The binder covers a patch of strands and loops on a DUF538 family protein from land plants (Embryophyta). Leucines, prolines, an alanine and an isoleucine give the patch a nonpolar surface, accompanied by several lysines and a strand edge available for hydrogen bonding. The binder, a 77-residue miniprotein, meets it with three helices and a short strand.

Target sequence: MAEKEGAILKKGHEEGLKMAISLLQKFELPQGLLPLANVVEVGFVESTGYMWIVQQKKVEHQFKMISKLVSYDTEVKGYVEKGRIKKLKGVKAKELMLWPPVSEITADSPAGKIHFKSLAGITKSFPVEAFAAGQ

Starting binder sequence: NNISKIIKKELIKEAAVVIKKLIKVMKKFAEKKPDVTYDPYAYDEVLEEIKESDSLEEIRKIIRDMKTQYKLYLILQ

Modelled complex:
């Protein structure tokens, strides 16, 4: 896996969760954005921003403030940079009876918003408070 | 290997068909909703990702996800 070359790797739930939270903080993303449950490992490649998260099973999380059900697959991955996750895989947000994928997340600090871009190119925006830790 | 390359070519063709369907339905959706933020170039990035991928299973996942998007916007139009 060429994408994983040179990665910092943390195994186990405690160390993996700590690293995932640390990455969100480092890149100025809300800590509640990735409500991980049973982390197997987290990897991060500093030079490219490539991040991957493996958890034991899929998580479905309801963001109560915005009434949105979001699923997080056993592997979630993407490229992290300041205020953004690009080429996101493993995250889907329920619409009607379907689970369209989320391909990009952007923090818009001046506006107080988090922008979710779908694979089809549609952006939906939500208040940053919806993704605070514990939400 | 040669079999994987043949399958990948077929998957690229399938992806192109789904993308054509998506462009049509999303253009109509965006025309009816002028306040929607829509990036029509998103599909170019998706197709490039498919072409660069070494994983047939990742490519199949992307195609399934595009079909889900197509279904959603058929319902919403």
């Amino acid at each position: 896996m060429a994408e994983k070359e040179g990665a910092i790797l943390k195994k186990g739930h405690e160390e993996g969760l700590k690293m995932a939270i640390s990455l969100l903080q480092k890149f100025e993303l809300p800590q509640g954005l990735l409500p991980l449950a049973n982390v197997v490992e987290v990897g991060f490649v500093e030079s490219t921003g490539y991040m991957w998260i493996v958890q034991q099973k899929k998580v479905e999380h309801q963001f109560k403030m915005i009434s949105k059900l979001v699923s997080y697959d056993t592997e979630v991955k993407g490229y992290v940079e300041k205020g953004r996750i690009k080429k996101l895989k493993g995250v889907k947000a329920k619409e009607l009876m379907l689970w369209p994928p989320v391909s990009e997340i952007t923090a818009d600090s001046p506006a107080g918003k988090i922008h979710f871009k779908s694979l089809a190119g549609i952006t939906k925006s939500f208040p940053v408070e919806a993704f605070a830790a514990g939400q | 290997n040669n079999i994987s390359k043949i399958i990948k070519k077929e998957l690229i063709k399938e992806a192109a068909v789904v993308i054509k369907k998506l462009i049509k339905v999303m253009k109509k959706f965006a025309e009816k909703k002028p306040d929607v933020t829509y990036d029509p170039y998103a599909y170019d990035e998706v197709l490039e990702e498919i072409k660069e991928s070494d994983s047939l299973e990742e490519i199949r996942k992307i195609i399934r996800d595009m079909k889900t998007q197509y279904k959603l916007y058929l319902i919403l139009q």

All structures and shifts in binding described here come from computation, not experiment.

## Round 1: isoleucine 62 to tyrosine

Ile62, in the binder's third helix, grazes the target's Lys89 and Leu119. With tyrosine there, the design is predicted to bind far worse. The variant cannot be placed reliably on the target, but a plausible reason is that the ring needs more room than this site offers.

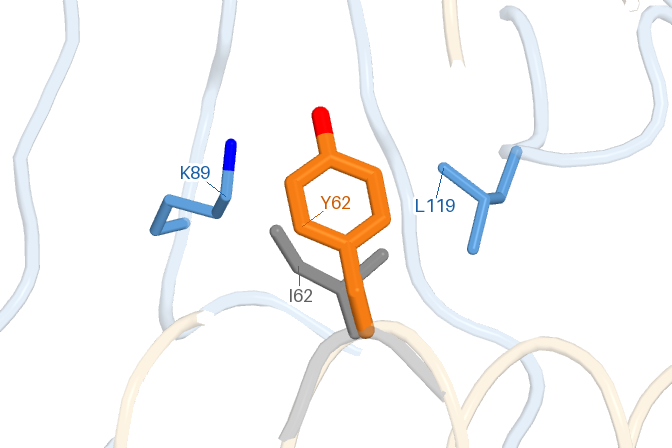
Isoleucine 62 (gray) to tyrosine (orange), overlaid on the earlier design's pose, with target residues Lys89 and Leu119 in blue. Dashes in these pictures mark polar contacts in a single prediction; the text follows the consensus of the predictions, so the two can differ.

## Round 2: threonine 68 to isoleucine

On the same helix, Thr68 makes slight contact with the target's Leu98, Trp99 and Pro100. The change to isoleucine leaves predicted binding much worse, with no dependable model of the complex. These nonpolar neighbors might seem to suit isoleucine, so the contacts do not explain the loss.

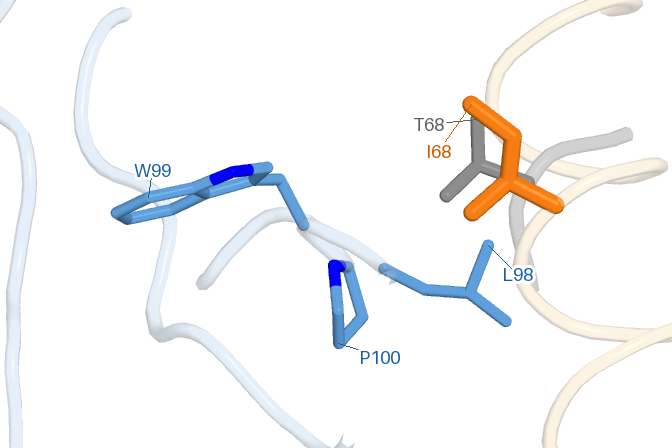
Threonine 68 to isoleucine, beside target Leu98, Trp99 and Pro100.

## Round 3: isoleucine 62 to histidine

Histidine now replaces the binder's Ile62, which lightly touches target Lys89 and Leu119. This variant is predicted to bind far worse, and its position on the target is uncertain. Two different rings have fared badly here, suggesting a preference for a compact aliphatic side chain.

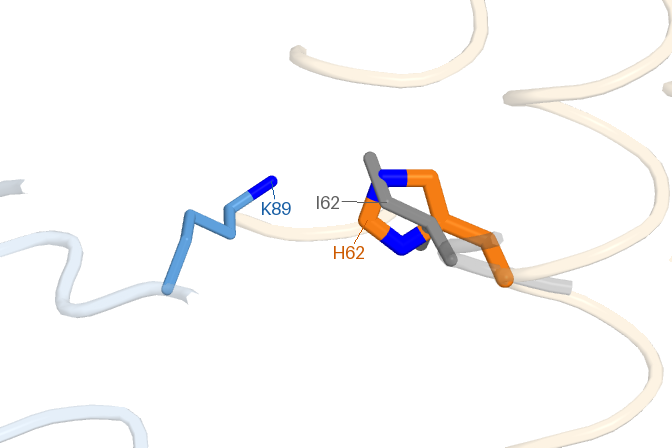
Isoleucine 62 to histidine, with target Lys89.

## Round 4: aspartate 39 to serine

Asp39, on the binder's strand, forms a salt bridge with target Lys117 and a backbone hydrogen bond with target Gly121. The serine variant is predicted to bind much worse. No trustworthy arrangement emerges for it. Serine could still make the backbone bond, so the missing negative charge is the likelier cause.

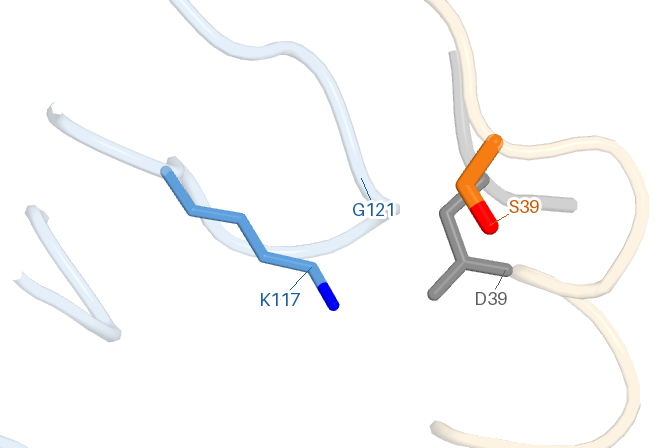
Aspartate 39 to serine, with target Lys117 and Gly121.

## Round 5: glutamate 49 to tryptophan

In the binder's second helix, Glu49 pairs with the target's Lys89. Tryptophan makes predicted binding worse and leaves the docking unresolved. It cannot form the salt bridge, and its bulk may add to the cost.

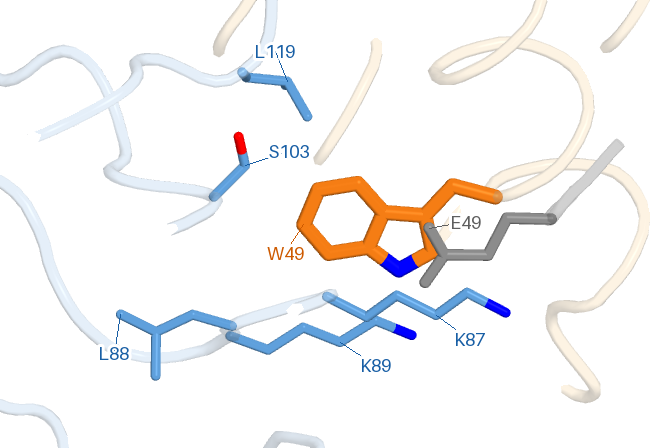
Glutamate 49 to tryptophan, among target Lys87, Leu88, Lys89, Ser103 and Leu119.

## Round 6: lysine 71 to arginine

Lys71 of the third helix just reaches the target's Leu98, and arginine preserves its charge. The resulting design is predicted to bind worse. Arg71 touches Leu98 just as lightly, while the binder's Gln69 loses its packing against target Leu119. The larger head group may shift the helix a little.

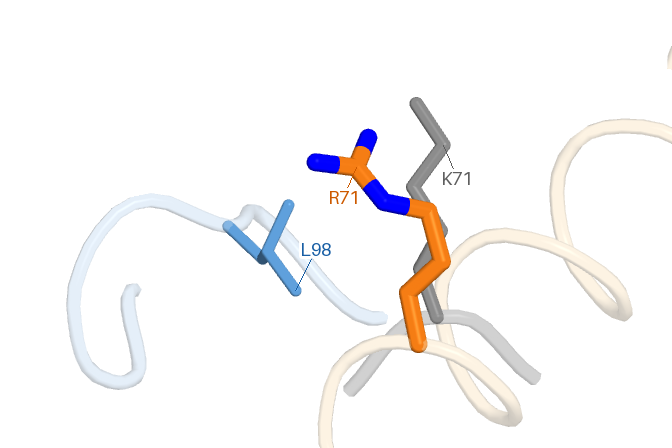
Lysine 71 to arginine, next to target Leu98.

## Round 7: isoleucine 75 to tryptophan

Near the binder's C terminus, Ile75 skims target Leu96 and Leu98. With tryptophan, the prediction is for far worse binding. The model gives no reliable complex, perhaps because the indole is too large to fit against this loop. The starting sequence remains the working design.

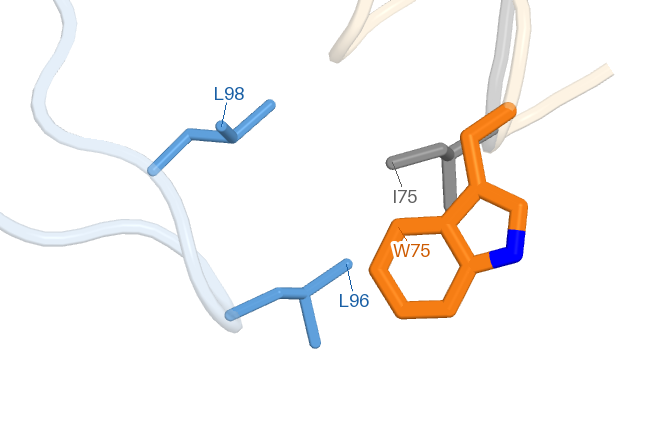
Isoleucine 75 to tryptophan, with target Leu96 and Leu98.

## Round 8: glutamine 69 to glutamate

Gln69, in the third helix, rests against the target's Pro101, Leu119 and Ala120. The glutamate variant is predicted to bind far better and becomes the working design. Glu69 keeps that packing and adds hydrogen bonds to target Ser118 and the backbone of Leu119 and Ala120. Glutamate has nearly the shape of glutamine, but both its terminal atoms accept hydrogen bonds, which probably suits a loop offering a hydroxyl and backbone NH groups.

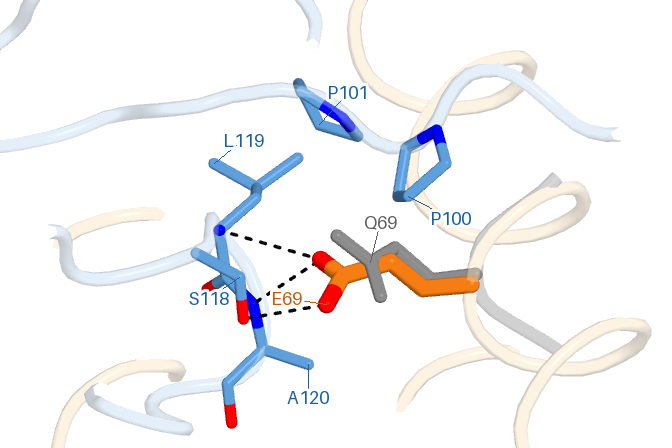
Glutamine 69 to glutamate, with target Pro100, Pro101, Ser118, Leu119 and Ala120.

## Round 9: glutamate 58 to arginine

Early in the third helix, Glu58 makes a salt bridge with target Lys77. Reversing its charge with arginine gives a design predicted to bind worse. Arg58 only brushes the target's Met1. The lost charge pair, possibly compounded by repulsion from Lys77, is the likely reason.

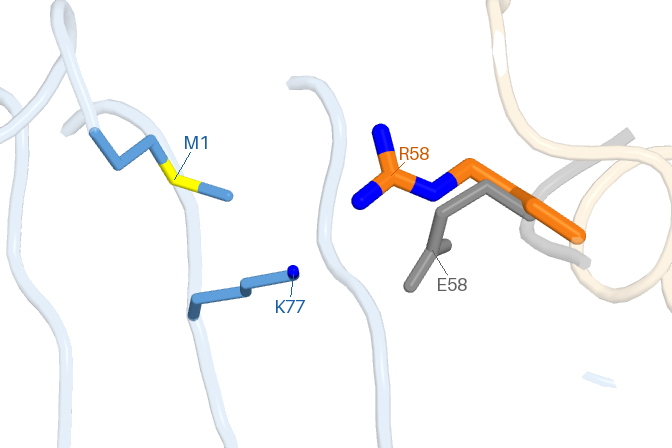
Glutamate 58 to arginine, with target Met1 and Lys77.

## Round 10: methionine 26 to arginine

Met26, in the binder's first helix, lies against target Ala120 and Ile122. Arginine leaves predicted binding about the same and is not kept. Arg26 retains both contacts and hydrogen bonds to the Ala120 backbone. Elsewhere, binder Thr37 and Tyr43 lose their hydrogen bonds to target Thr123 and Ala120 respectively, and binder Val46 leaves target Leu119. The gain and losses may cancel.

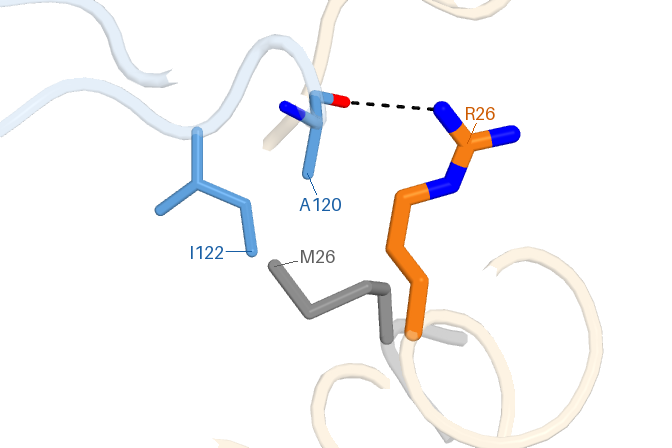
Methionine 26 to arginine, beside target Ala120 and Ile122.

## Round 11: aspartate 65 to leucine

Asp65 of the third helix forms a salt bridge with target Lys92 and touches target Pro101. With leucine in its place, the design is predicted to bind worse. Leu65 still meets Pro101, but the bridge is gone, as is the one between binder Glu58 and target Lys77. Nonpolar contact apparently cannot make up for those charge pairs.

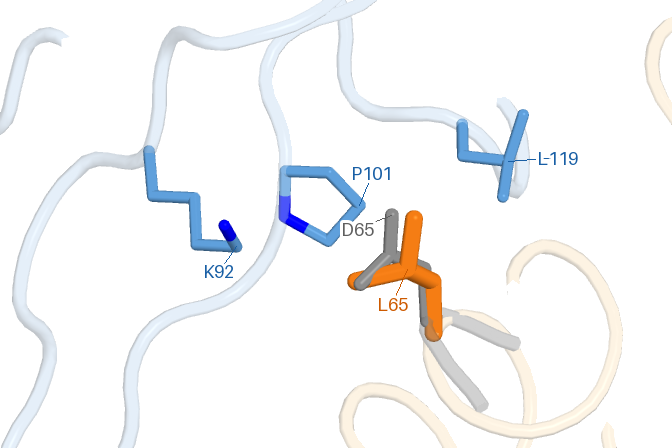
Aspartate 65 to leucine, with target Lys92, Pro101 and Leu119.

## Round 12: methionine 26 to alanine

This change shortens the binder's Met26, which contacts target Ala120 and Ile122, to a methyl group. The variant is predicted to bind better and is carried forward. Ala26 keeps only the Ile122 contact, while binder Val36 gains one with target Lys124. Since neither long side chain does as well, a small residue may let this part of the binder settle more comfortably against the target strand.

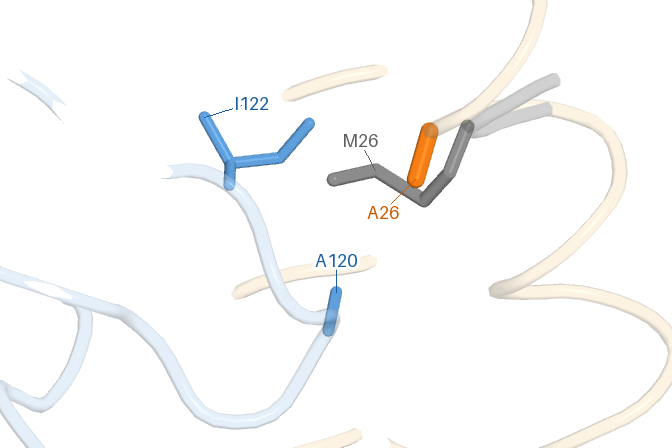
Methionine 26 to alanine, beside target Ala120 and Ile122.

## Round 13: isoleucine 75 to leucine

In the current working design, Ile75 sits against target Leu96. Exchanging it for leucine makes no appreciable difference to predicted binding, so isoleucine stays. Leu75 holds the same contact. Taken with the tryptophan result, this suggests that size matters more here than branching.

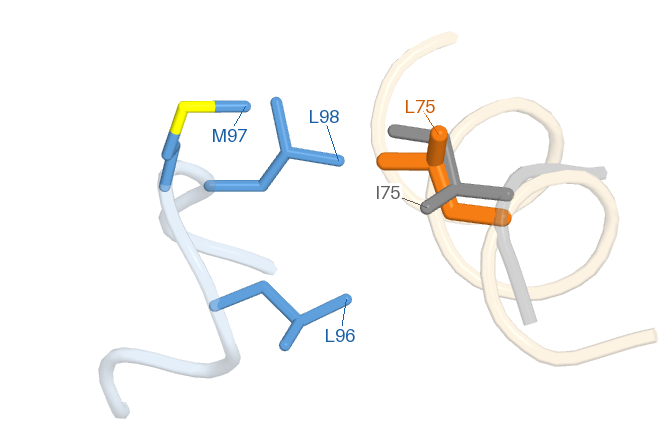
Isoleucine 75 to leucine, with target Leu96, Met97 and Leu98.

## Round 14: lysine 71 to histidine

The binder's Lys71 now leans on target Leu98. The histidine variant is predicted to bind about equally well, and lysine is retained. His71 makes only glancing contact with Leu98, so close packing here seems to contribute little. Arginine's earlier cost, in a different background, may reflect its longer reach.

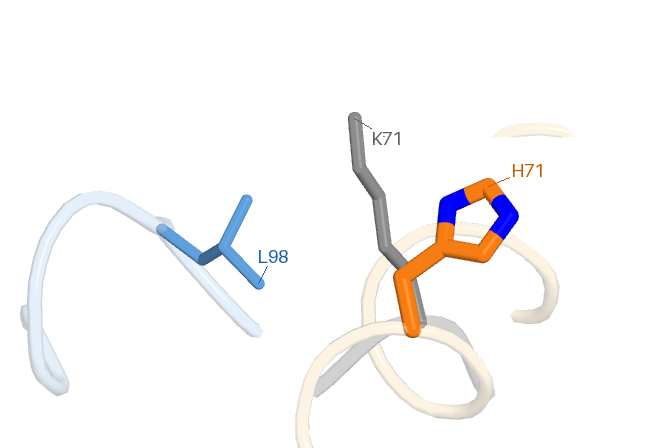
Lysine 71 to histidine, next to target Leu98.

## Round 15: tyrosine 43 to leucine

Tyr43, in the second helix, began with a hydrogen bond to the backbone of target Ala120, but has no consistent target contact in the working design. Predicted binding is better with leucine, and the change is kept. Leu43 nestles against target Leu119 and Ala120. The benefit could come from that packing or from removing a poorly accommodated ring.

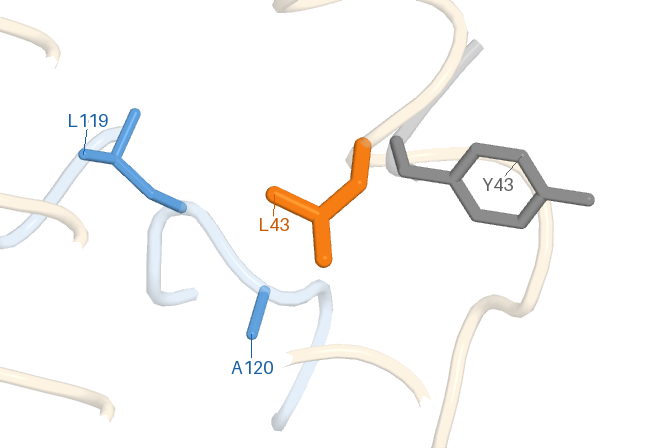
Tyrosine 43 to leucine, with target Leu119 and Ala120.

## Round 16: leucine 43 to alanine

Alanine replaces the binder's new Leu43, which contacts target Leu119 and Ala120. The two versions are predicted to bind about the same, and leucine stays. Ala43 scarcely reaches either residue, while binder Met66 picks up contact with Leu119. The previous gain may therefore owe more to losing tyrosine than to leucine's packing, although Met66 could be compensating.

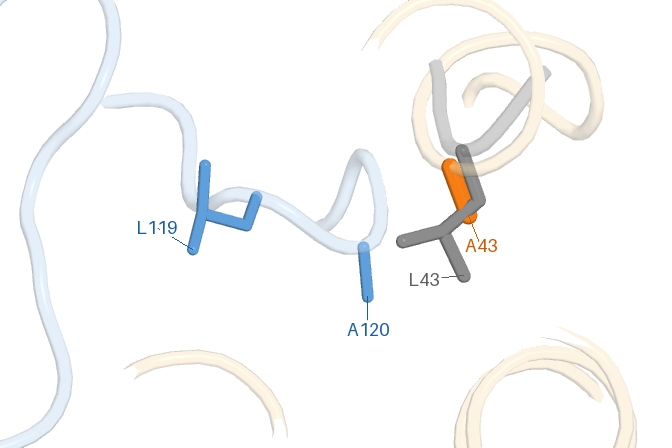
Leucine 43 to alanine, with target Leu119 and Ala120.

## The resulting design and what the target favors

The best design combines glutamine 69 to glutamate, methionine 26 to alanine and tyrosine 43 to leucine. It is predicted to bind far better than the start, and its interface is modelled with confidence.

Final binder sequence: NNISKIIKKELIKEAAVVIKKLIKVAKKFAEKKPDVTYDPYALDEVLEEIKESDSLEEIRKIIRDMKTEYKLYLILQ

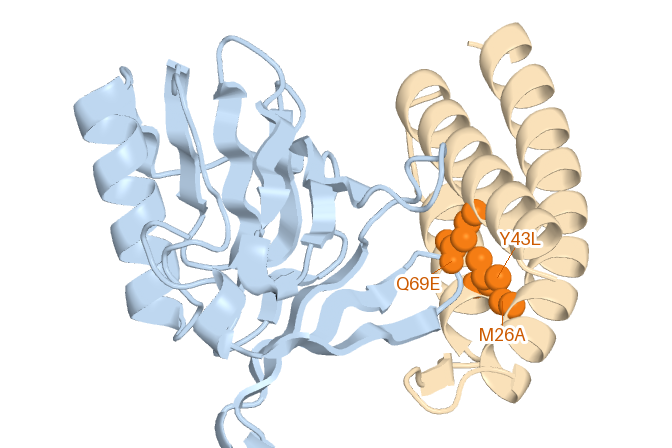
The whole final complex, with the target pale blue, the binder pale orange and the side chains that differ from the start as orange spheres.

Above all, the predictions favor well-placed acidic side chains. Glutamate at binder position 69, hydrogen bonded to the target from Ser118 to Ala120, gives the largest predicted gain. The binder's Asp39, Glu49, Glu58 and Asp65 pair with target Lys117, Lys89, Lys77 and Lys92 respectively, and the one replacement tried for each is predicted to weaken binding.

In the modelled complex, binder Thr37 and Asp39 also pair through their backbones with target Thr123 and Gly121. Binder Phe29, Val36, Tyr38 and Tyr73 gather around target Ile122, while binder Leu72 and Leu76 cover the target loop from Glu95 to Pro100. These packing residues were not varied, so their importance is inferred from structure alone.

Around them, the predictions favor modest side chains: alanine at binder position 26, leucine or alanine at 43, isoleucine at 62, and isoleucine or leucine at 75. They argue against rings at 62, tyrosine at 43, tryptophan at 75, isoleucine at 68 and arginine at 71, and against giving up an acid that faces a target lysine.